The target is an iron complex transport system ATP-binding protein from Bacillota.

Target sequence: MKKNLEILSAENIHVKYKEKAVLKDLTLNIKKGRVVSIIGPNGSGKTTLIRTLSRNIKPEKGLVLMNGKNIFSLNTKKVAKEMAVLMQVRSCPNDIIVRDLISYGRFAHKEWWQGKETKDQEVIEWTMERTRTKVFEDRPIGALSGGEMQRVWIAMALAQKPQVLILDEPTTYLDICHQLEILELVKSLNRTEGITVVMVLHDINQASRYSDEILVMKEGEIYIQGTPKDVITKEVIKEVFSVDARVHYCDQTGMPLCYPDKVV

Starting minibinder sequence: MVEEIVKKLKEVIESISDLEEAEKKAKEFFELLGENVTDEVEEAVVEVLKSAPSYSEILFHMLIGALSSSKDKKFKSMLKRIIKRVY

A model of the two together, with the target as the first chain:
């Protein structure tokens, strides 16, 4: 029997932007060691939610808890060390070497006035091995494909040694091969390192395949949360996405497969 | 003094492709910044950081490191405000 499994949660949170409610009395729970995906239509509040969970936006009402404590009462250093956030595609100068970009992920842990003696090299090597970025560690960022670059950004986040990894649309702008590679990397990190993953995905079938649980958002609220089988149904897809769809089940995994037919 | 702090910050940005040099320059910058906790300095630093969005992820990690390392409450408060205003 497991106790206190929730690593990140929101309790009755309200968030406004220029007097418009974006998150409306929203409650959610994320269990430690799970891969949780957030899906929903554009404008449903997905990005605002991950920014609130990552302490970038303070809710007007309600609480965000990390390990049972109000995240906004925690020391900024503590949150930055335990939670790594990778927002949608970021730029950096093209001439930075891969190893150096990943190494900057350690800077939150540095003792700037205490000297340079740390075990950062060991963490950076470990990171590159886990993300398979070692083979191109000496390449400048400008020489990478989009898929390789996304892997390097995940590596930079991983170098922080987080308990929670938050990813905003980590597969956007990648072809299908690189999308699969990124999602397999994320799943591998979860399985081998026990990292809790929260990610925004736009592809319902990717969420089905790679998530332990899915949060479906609609109009600033959680419409439903559960396993892919609980959530990916004809009824939910129609109500939330305004689409009539067929739902089949993969012979290999048993997970639902959504085949959209028409707008409703 | 504001001009010297801005110059030091720009030197950090210019050195980012050389990790060892960037770390050295960042230490020099944060030491000077911590000795000059004023509204004028804070505004200037925020302006430079906002003008360098390509470096925002790297500079964020440097700011967190400085915040983590400092014991000076005024300096820490300024760093927190800078981070909130830029990120």
């Amino acid at each position: 029997m497991k106790k206190n499994l929730e690593i990140l949660s929101a309790e009755n949170i309200h968030v406004k932007y220029k007097e418009k409610a974006v998150l409306k009395d929203l409650t959610l729970n994320i269990k430690k060691g799970r891969v949780v995906s957030i899906i929903g239509p554009n404008g449903s509040g997905k990005t605002t939610l991950i920014r609130t969970l990552s302490r970038n936006i303070k809710p007007e009402k309600g609480l965000v808890l990390m390990n049972g404590k109000n995240i906004f009462s925690l020391n900024t250093k503590k949150v930055a060390k335990e939670m790594a956030v990778l927002m949608q595609v970021r730029s950096c100068p093209n001439d930075i070497i891969v190893r150096d970009l990943i190494s900057y992920g350690r800077f939150a842990h540095k003792e700037w006035w205490q000297g340079k003696e740390t075990k950062d090299q060991e963490v950076i090597e470990w990171t590159m091995e886990r993300t398979r970025t070692k083979v191109f560690e000496d390449r400048p960022i400008g020489a990478l494909s989009g898929g390789e670059m996304q892997r390097v950004w995940i590596a930079m986040a991983l170098a922080q040694k987080p308990q929670v990894l938050i990813l905003d649309e980590p597969t956007t702008y990648l072809d299908i091969c690189h999308q699969l590679e990124i999602l397999e990397l994320v799943k591998s990190l979860n399985r081998t390192e026990g990292i809790t993953v929260v990610m925004v995905l736009h592809d319902i079938n990717q969420a089905s395949r790679y998530s332990d649980e899915i949060l479906v958002m609609k109009e600033g609220e959680i419409y439903i949360q559960g396993t892919p089988k609980d959530v990916i149904t004809k009824e939910v897809i129609k109500e939330v996405f305004s689409v009539d769809a067929r739902v089949h089940y993969c012979d290999q995994t048993g997970m639902p497969l959504c085949y959209p037919d028409k707008v409703v | 003094m504001v001009e010297e702090i801005v110059k030091k910050l720009k030197e950090v940005i210019e050195s980012i492709s050389d990790l060892e040099e960037a770390e050295k320059k960042a230490k020099e910058f944060f030491e000077l910044l911590g000795e000059n906790v004023t509204d004028e300095v804070e505004e200037a630093v925020v302006e430079v950081l906002k003008s360098a969005p390509s470096y925002s992820e790297i500079l964020f990690h440097m700011l967190i490191g400085a915040l983590s390392s400092s014991k000076d409450k005024k300096f820490k408060s300024m760093l927190k405000r800078i981070i909130k205003r830029v990120y």

All structures here, and every gain, loss or tie in binding, are computational estimates rather than measurements.

## Step 1: Ser69Gln

Ser69, on the binder's fourth helix, hydrogen-bonded to the target's backbone at Lys110 and Trp112 and lay against Trp112 and Trp113. With Ser69Gln made, the binder was predicted to grip the target more loosely than the incumbent, the best design so far.

Glutamine kept the hydrogen bonds but lost touch with Trp113. A short side chain probably let the helix sit closer to this loop.

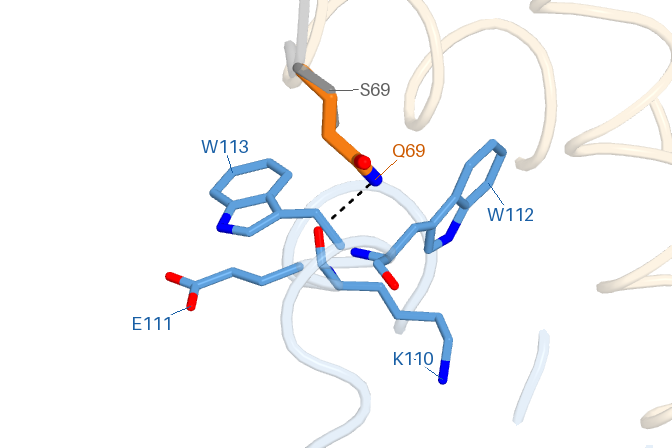
Ser69Gln beside target Lys110, Trp112 and Trp113, with the old side chain in gray, the new one in orange and the target's residues in blue. Throughout, dashed lines are the polar contacts of just the one model drawn; the text follows the consensus of the predictions, so the two can differ.

## Step 2: Leu19Val/His61Gln

Leu19, on helix 2, rested on the target's Asp100, Tyr104 and Phe107. His61, on helix 4, touched target Tyr104, Gly105 and Met156 and hydrogen-bonded to Gln160. With Leu19Val/His61Gln engineered in, the target was expected to find the binder a far looser partner.

The variant had no reliable bound structure. Shortening the leucine and removing the histidine ring could each have loosened the fit around Tyr104, but their effects could not be separated.

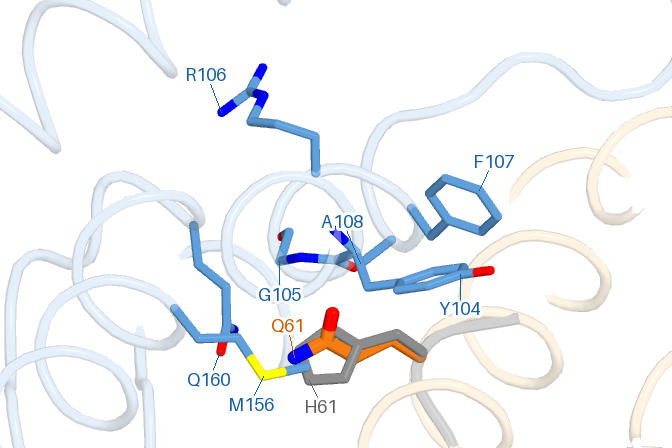
His61Gln overlaid on the incumbent's pose, near target Tyr104, Gly105, Met156 and Gln160.

## Step 3: Tyr55Arg

Tyr55, on helix 4, leaned on the target's Pro93. When Tyr55Arg went ahead, the incumbent remained by far the better predicted binder.

No convincing complex emerged. Aromatic rings stack well on proline, and a flexible, charged arginine was probably a poor stand-in.

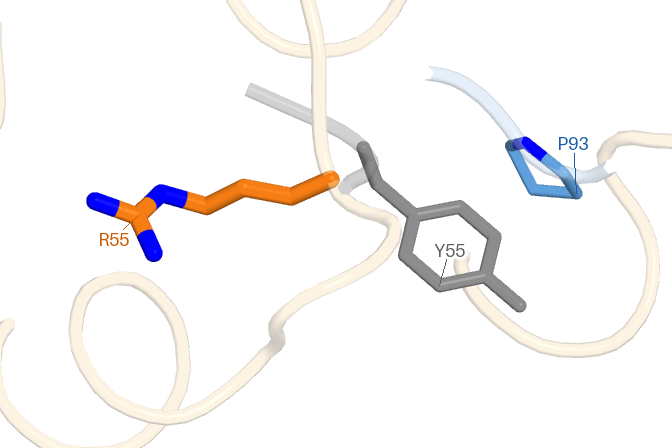
Tyr55Arg overlaid on the incumbent's pose, beside target Pro93.

## Step 4: Phe30Trp

Phe30, on helix 2, sat against the target's Trp113. Per the model, Phe30Trp probably impaired recognition of the target severely.

The binder's placement became uncertain, leaving no contacts to interpret. The site may have been fitted too closely to phenylalanine's shape to accept a different ring.

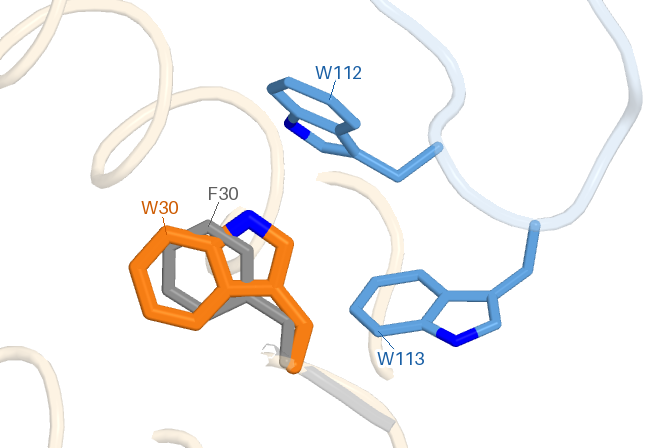
Phe30Trp overlaid on the incumbent's pose, with target Trp112 and Trp113.

## Step 5: Met62Arg

Met62, on helix 4, nestled against the target's Tyr104 and Phe107. The Met62Arg variant's computed binding was far weaker than the incumbent's.

It could not be positioned with confidence. Arginine can pair with exposed aromatic rings, but here it likely forced a charge into a sheltered, hydrophobic patch.

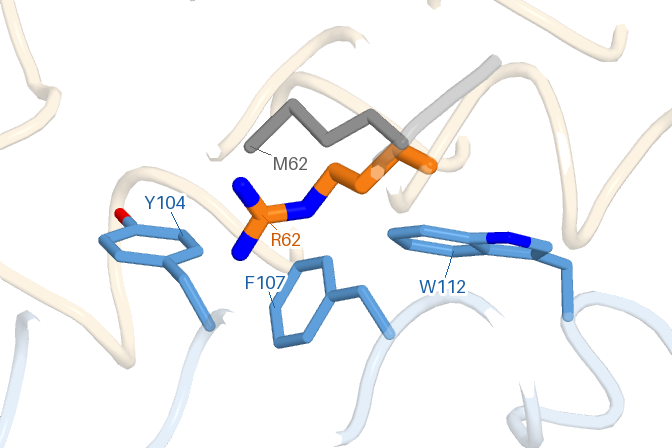
Met62Arg overlaid on the incumbent's pose, near target Tyr104, Phe107 and Trp112.

## Step 6: Phe30Tyr

This substitution added a hydroxyl to the binder ring that met target Trp113. Once Phe30Tyr was made, the modelled grip on the target was much looser than the incumbent's.

Again there was no trustworthy complex. Failing to accommodate so small an addition suggested a snug, nonpolar site.

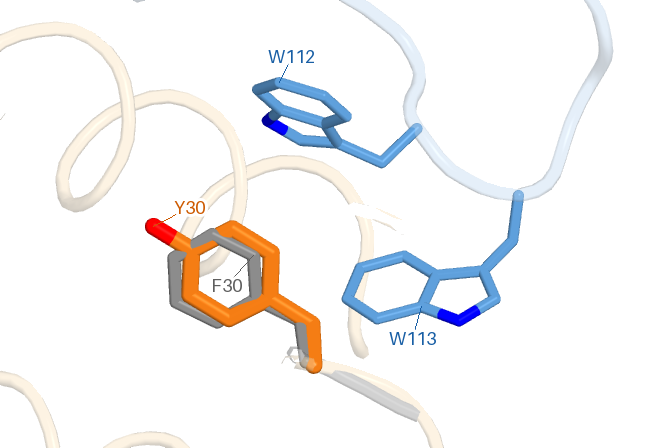
Phe30Tyr overlaid on the incumbent's pose, with target Trp112 and Trp113.

## Step 7: Glu23Ser

Glu23, on helix 2, formed a salt bridge with the target's Lys110 and also touched Phe107 and Trp112. With Glu23Ser built in, the target was predicted to find the binder a tighter partner, and this variant became the incumbent.

Serine gave up the salt bridge, keeping only some contact with Trp112, while binder Ser68 gained a hydrogen bond to the backbone of target Ala108. Exposed salt bridges often contribute little, and the smaller residue may have let helix 4 settle differently.

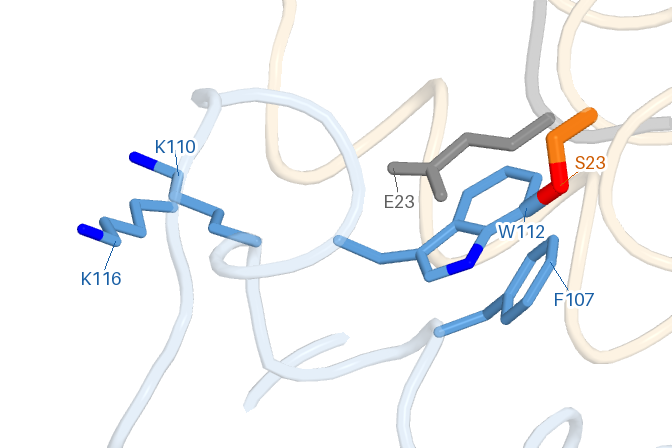
Glu23Ser among target Phe107, Lys110, Trp112 and Lys116.

## Step 8: Lys80Glu

Lys80, on the binder's fifth helix, had no consistent contact with the target. When Lys80Glu went ahead, the incumbent was outperformed in predicted binding, so the substitution was carried forward.

Glu80 hydrogen-bonded to target Thr76, and binder Ser69 regained its bond to the target's Lys110 backbone. An acid probably suited a neighborhood that included the target's Arg55 and Lys77, although binder Lys84 now sat close to the similarly charged Arg55.

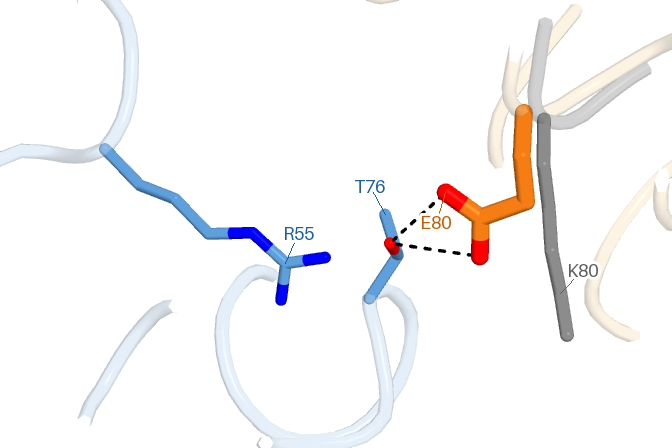
Lys80Glu with target Arg55 and Thr76.

## Step 9: Ala66Glu

Ala66, on helix 4, only grazed the target's Trp113. According to the model, Ala66Glu probably did serious harm to recognition of the target.

No dependable binding mode was found. The alanine's light contact need not have meant spare room, and glutamate may have pushed both bulk and charge into a cramped spot.

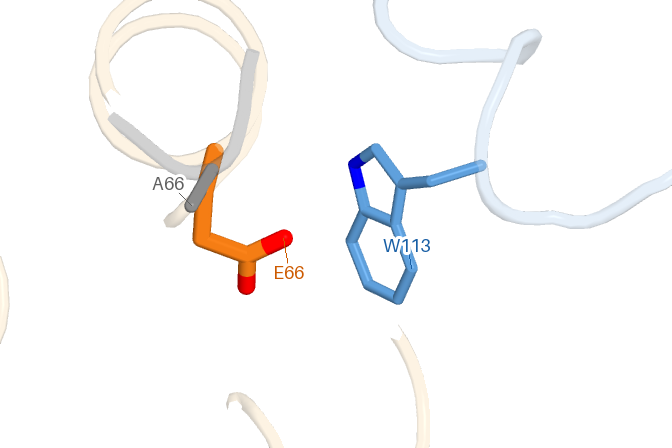
Ala66Glu overlaid on the incumbent's pose, beside target Trp113.

## Step 10: Ser23Glu/Tyr87Gln

Ser23 was by now just brushing the target's Phe107 and Trp112, while Tyr87, the binder's last residue, skimmed target Asn56. The Ser23Glu/Tyr87Gln variant's computed binding was stronger than the incumbent's, and it took over.

The restored Glu23 lay against Phe107 and rebuilt the Lys110 salt bridge, while Gln87 still only skimmed Asn56. Binder His61 regained contact with target Gly105 and its hydrogen bond to Gln160, and Ser69 bonded to the Trp112 backbone. Binder Lys84 moved away from target Arg55, and Glu57 lost target Met156. Neither substitution could be credited alone, especially since removing Glu23 had helped earlier.

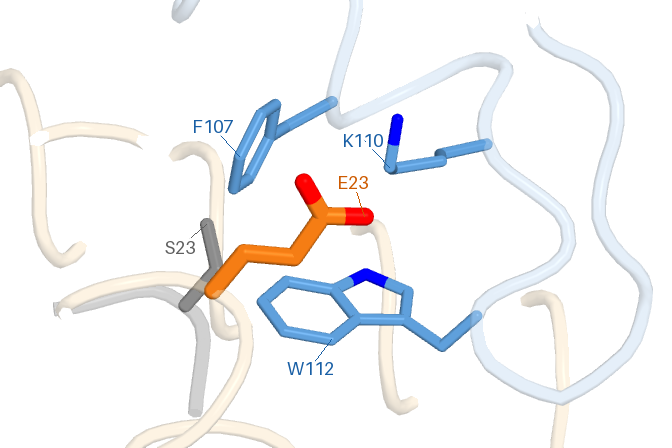
Ser23Glu with target Phe107, Lys110 and Trp112.

## Step 11: Phe30Met

In this incumbent, Phe30 touched both Trp112 and Trp113 of the target. With Phe30Met made, the binder was expected to hold the target far more loosely.

Methionine reached only Trp113. Binder Ser68 gained a bond to the target's Lys110 backbone, but Glu23 no longer lay against Lys110, and His61 lost its hold on Gly105 and its bond to Gln160. Together with the tryptophan and tyrosine results, this suggested that neither hydrophobicity nor aromaticity was enough without phenylalanine's shape.

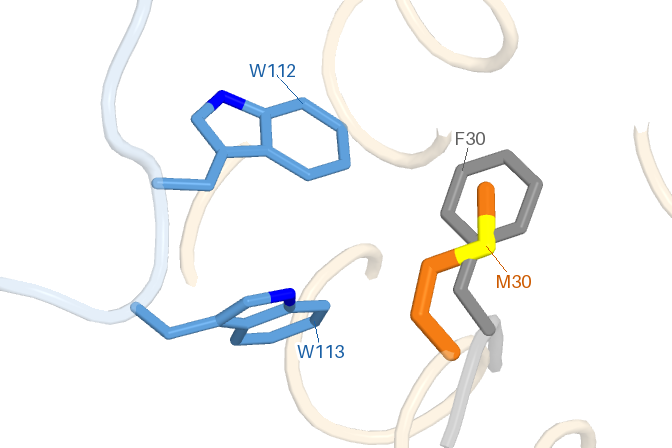
Phe30Met against target Trp112 and Trp113.

## Step 12: Leu19Gln/Gly65Phe

Leu19 still rested on target Asp100, Tyr104 and Phe107. Gly65, on helix 4, passed lightly by target Phe107, Ala108, Lys110 and Trp112. With Leu19Gln/Gly65Phe engineered in, the target was predicted to find the binder a much looser partner.

The complex was too uncertain to read. Glutamine made a hydrophobic contact polar, and phenylalanine put a ring where there may have been room only for glycine. Either or both could have been responsible.

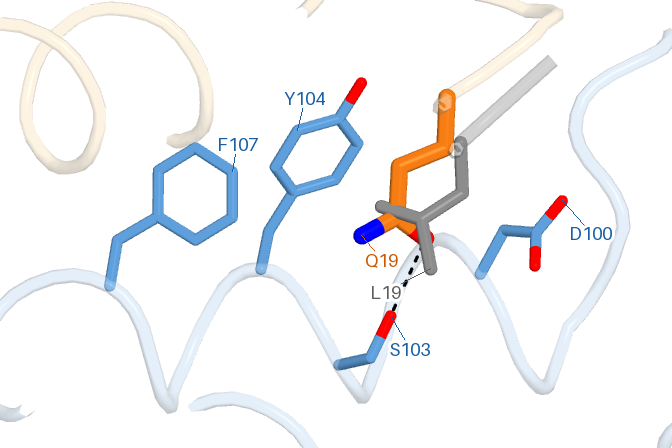
Leu19Gln near target Asp100, Ser103, Tyr104 and Phe107.

## Step 13: Tyr55Trp

Tyr55 still had the target's Pro93 as its partner. When Tyr55Trp went ahead, the incumbent stayed the better binder in the prediction.

Tryptophan covered Cys92 as well as Pro93, and binder Glu23 and Phe60 picked up target Trp112 and Ala80, respectively. However, His61 lost its bond to target Gln160, and binder Lys84 again approached target Arg55. The larger ring may have nudged the binder out of its preferred seat.

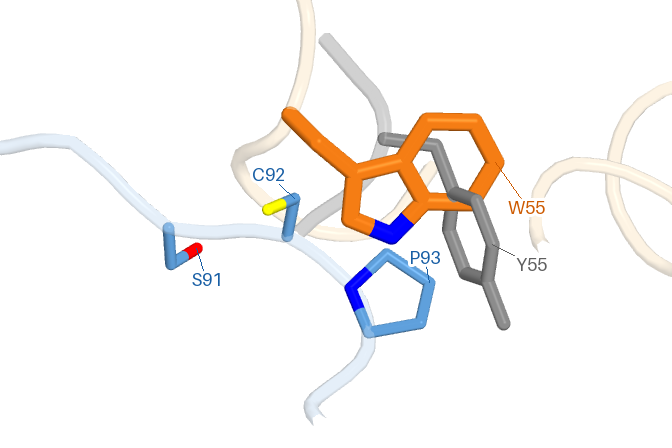
Tyr55Trp alongside target Ser91, Cys92 and Pro93.

## Step 14: Ile64Leu

Ile64, on helix 4, fitted against the target's Ala80 and Ala108. Per the model, Ile64Leu probably enhanced recognition of the target, and the variant became the incumbent.

Leucine touched the same alanines, so the contact changes lay elsewhere. Binder Glu23 traded packing on Lys110 for packing and a hydrogen bond with Trp112, and Ser68 bonded to the Lys110 backbone. Binder Ala26 and His61 lost target Trp112 and Gly105, respectively. Leucine's better helix propensity or different branching may have helped, but the contacts did not settle the question.

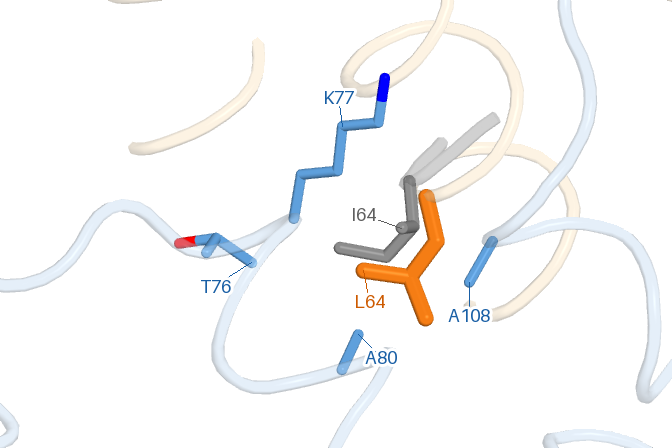
Ile64Leu among target Thr76, Lys77, Ala80 and Ala108.

## Step 15: Tyr55His

The binder's Tyr55 remained stacked on target Pro93. The Tyr55His variant's computed binding was about on par with the incumbent's, and the incumbent was kept.

Histidine preserved the proline contact. Binder Gly65 gained a backbone-to-backbone hydrogen bond with target Phe107, while Ser68 lost its bond to the Lys110 backbone. A single flat ring seemed sufficient here, which would fit the poorer showings of arginine and tryptophan.

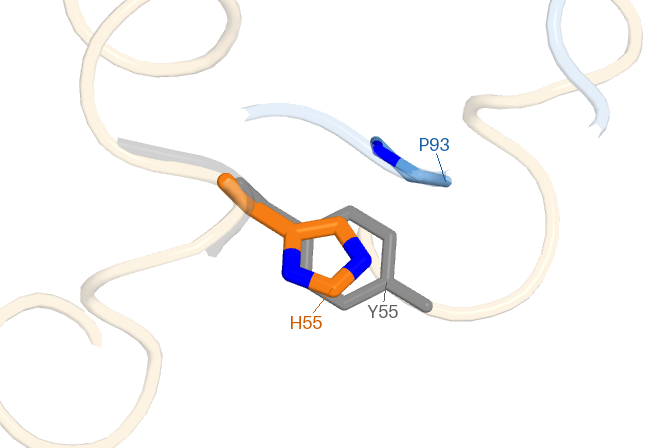
Tyr55His beside target Pro93.

## Step 16: Glu57Asn

Glu57, on helix 4, lay against the target's Trp153. Once Glu57Asn was made, the binder was predicted to grip the target more loosely than the incumbent did.

Asparagine still reached Trp153, though binder Ser68 lost its bond to the target's Lys110 backbone. That loss had been tolerated in the previous step, so the contacts explained little. The missing charge or asparagine's low helix propensity may have mattered.

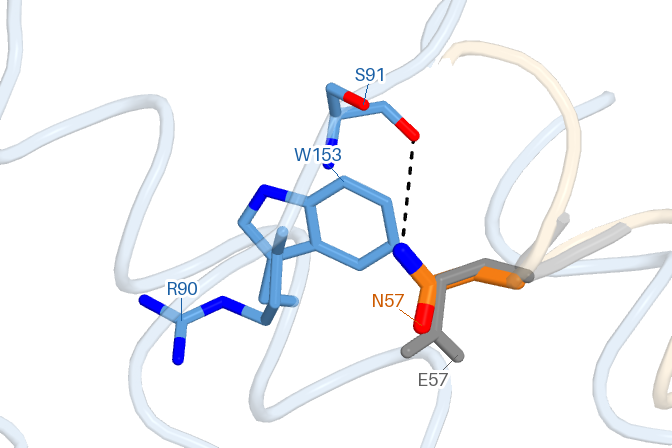
Glu57Asn near target Arg90, Ser91 and Trp153.

## The final design

The best design came from step 14 and carried Ile64Leu/Lys80Glu/Tyr87Gln, with position 23 back at its original glutamate. It was predicted to bind far better than the starting design, with a confidently modelled interface.

Final sequence: MVEEIVKKLKEVIESISDLEEAEKKAKEFFELLGENVTDEVEEAVVEVLKSAPSYSEILFHMLLGALSSSKDKKFKSMLERIIKRVQ

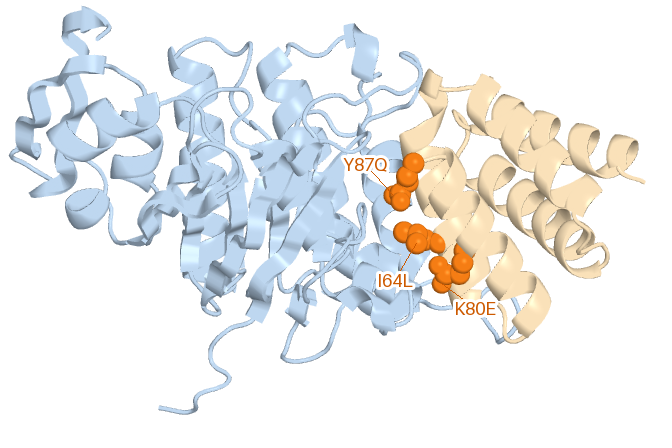
The whole final complex, with the target in pale blue, the binder in pale orange and the side chains that differ from the start as orange spheres.

## What this target wants from a binder

The predictions favored a close hydrophobic fit around the target's Tyr104 and Phe107, supplied by binder Leu19, Ile58, Met62 and His61. Of these, only Met62 was changed alone, and arginine suited it badly. At the target's Trp112 and Trp113 loop, they favored phenylalanine specifically at binder position 30, along with small residues: alanine at 66 and a backbone-bonding serine at 69. Gly65 probably belonged with that group, though it was never tested alone.

Elsewhere, the preferred residues were leucine at 64 against target Ala80 and Ala108, tyrosine or histidine at 55 on Pro93, and glutamate at 57 by Trp153. Glutamate at 80 and glutamine at 87 offered hydrogen bonds to target Thr76 and Asn56 in the final model, although the glutamine's contribution was never isolated. Position 23 appeared in improved designs as both serine and glutamate, so its salt bridge looked optional.

The predictions argued against putting charges next to the hydrophobic core or the proline, enlarging small residues beside the tryptophan loop, and assuming that a bigger ring would fit better.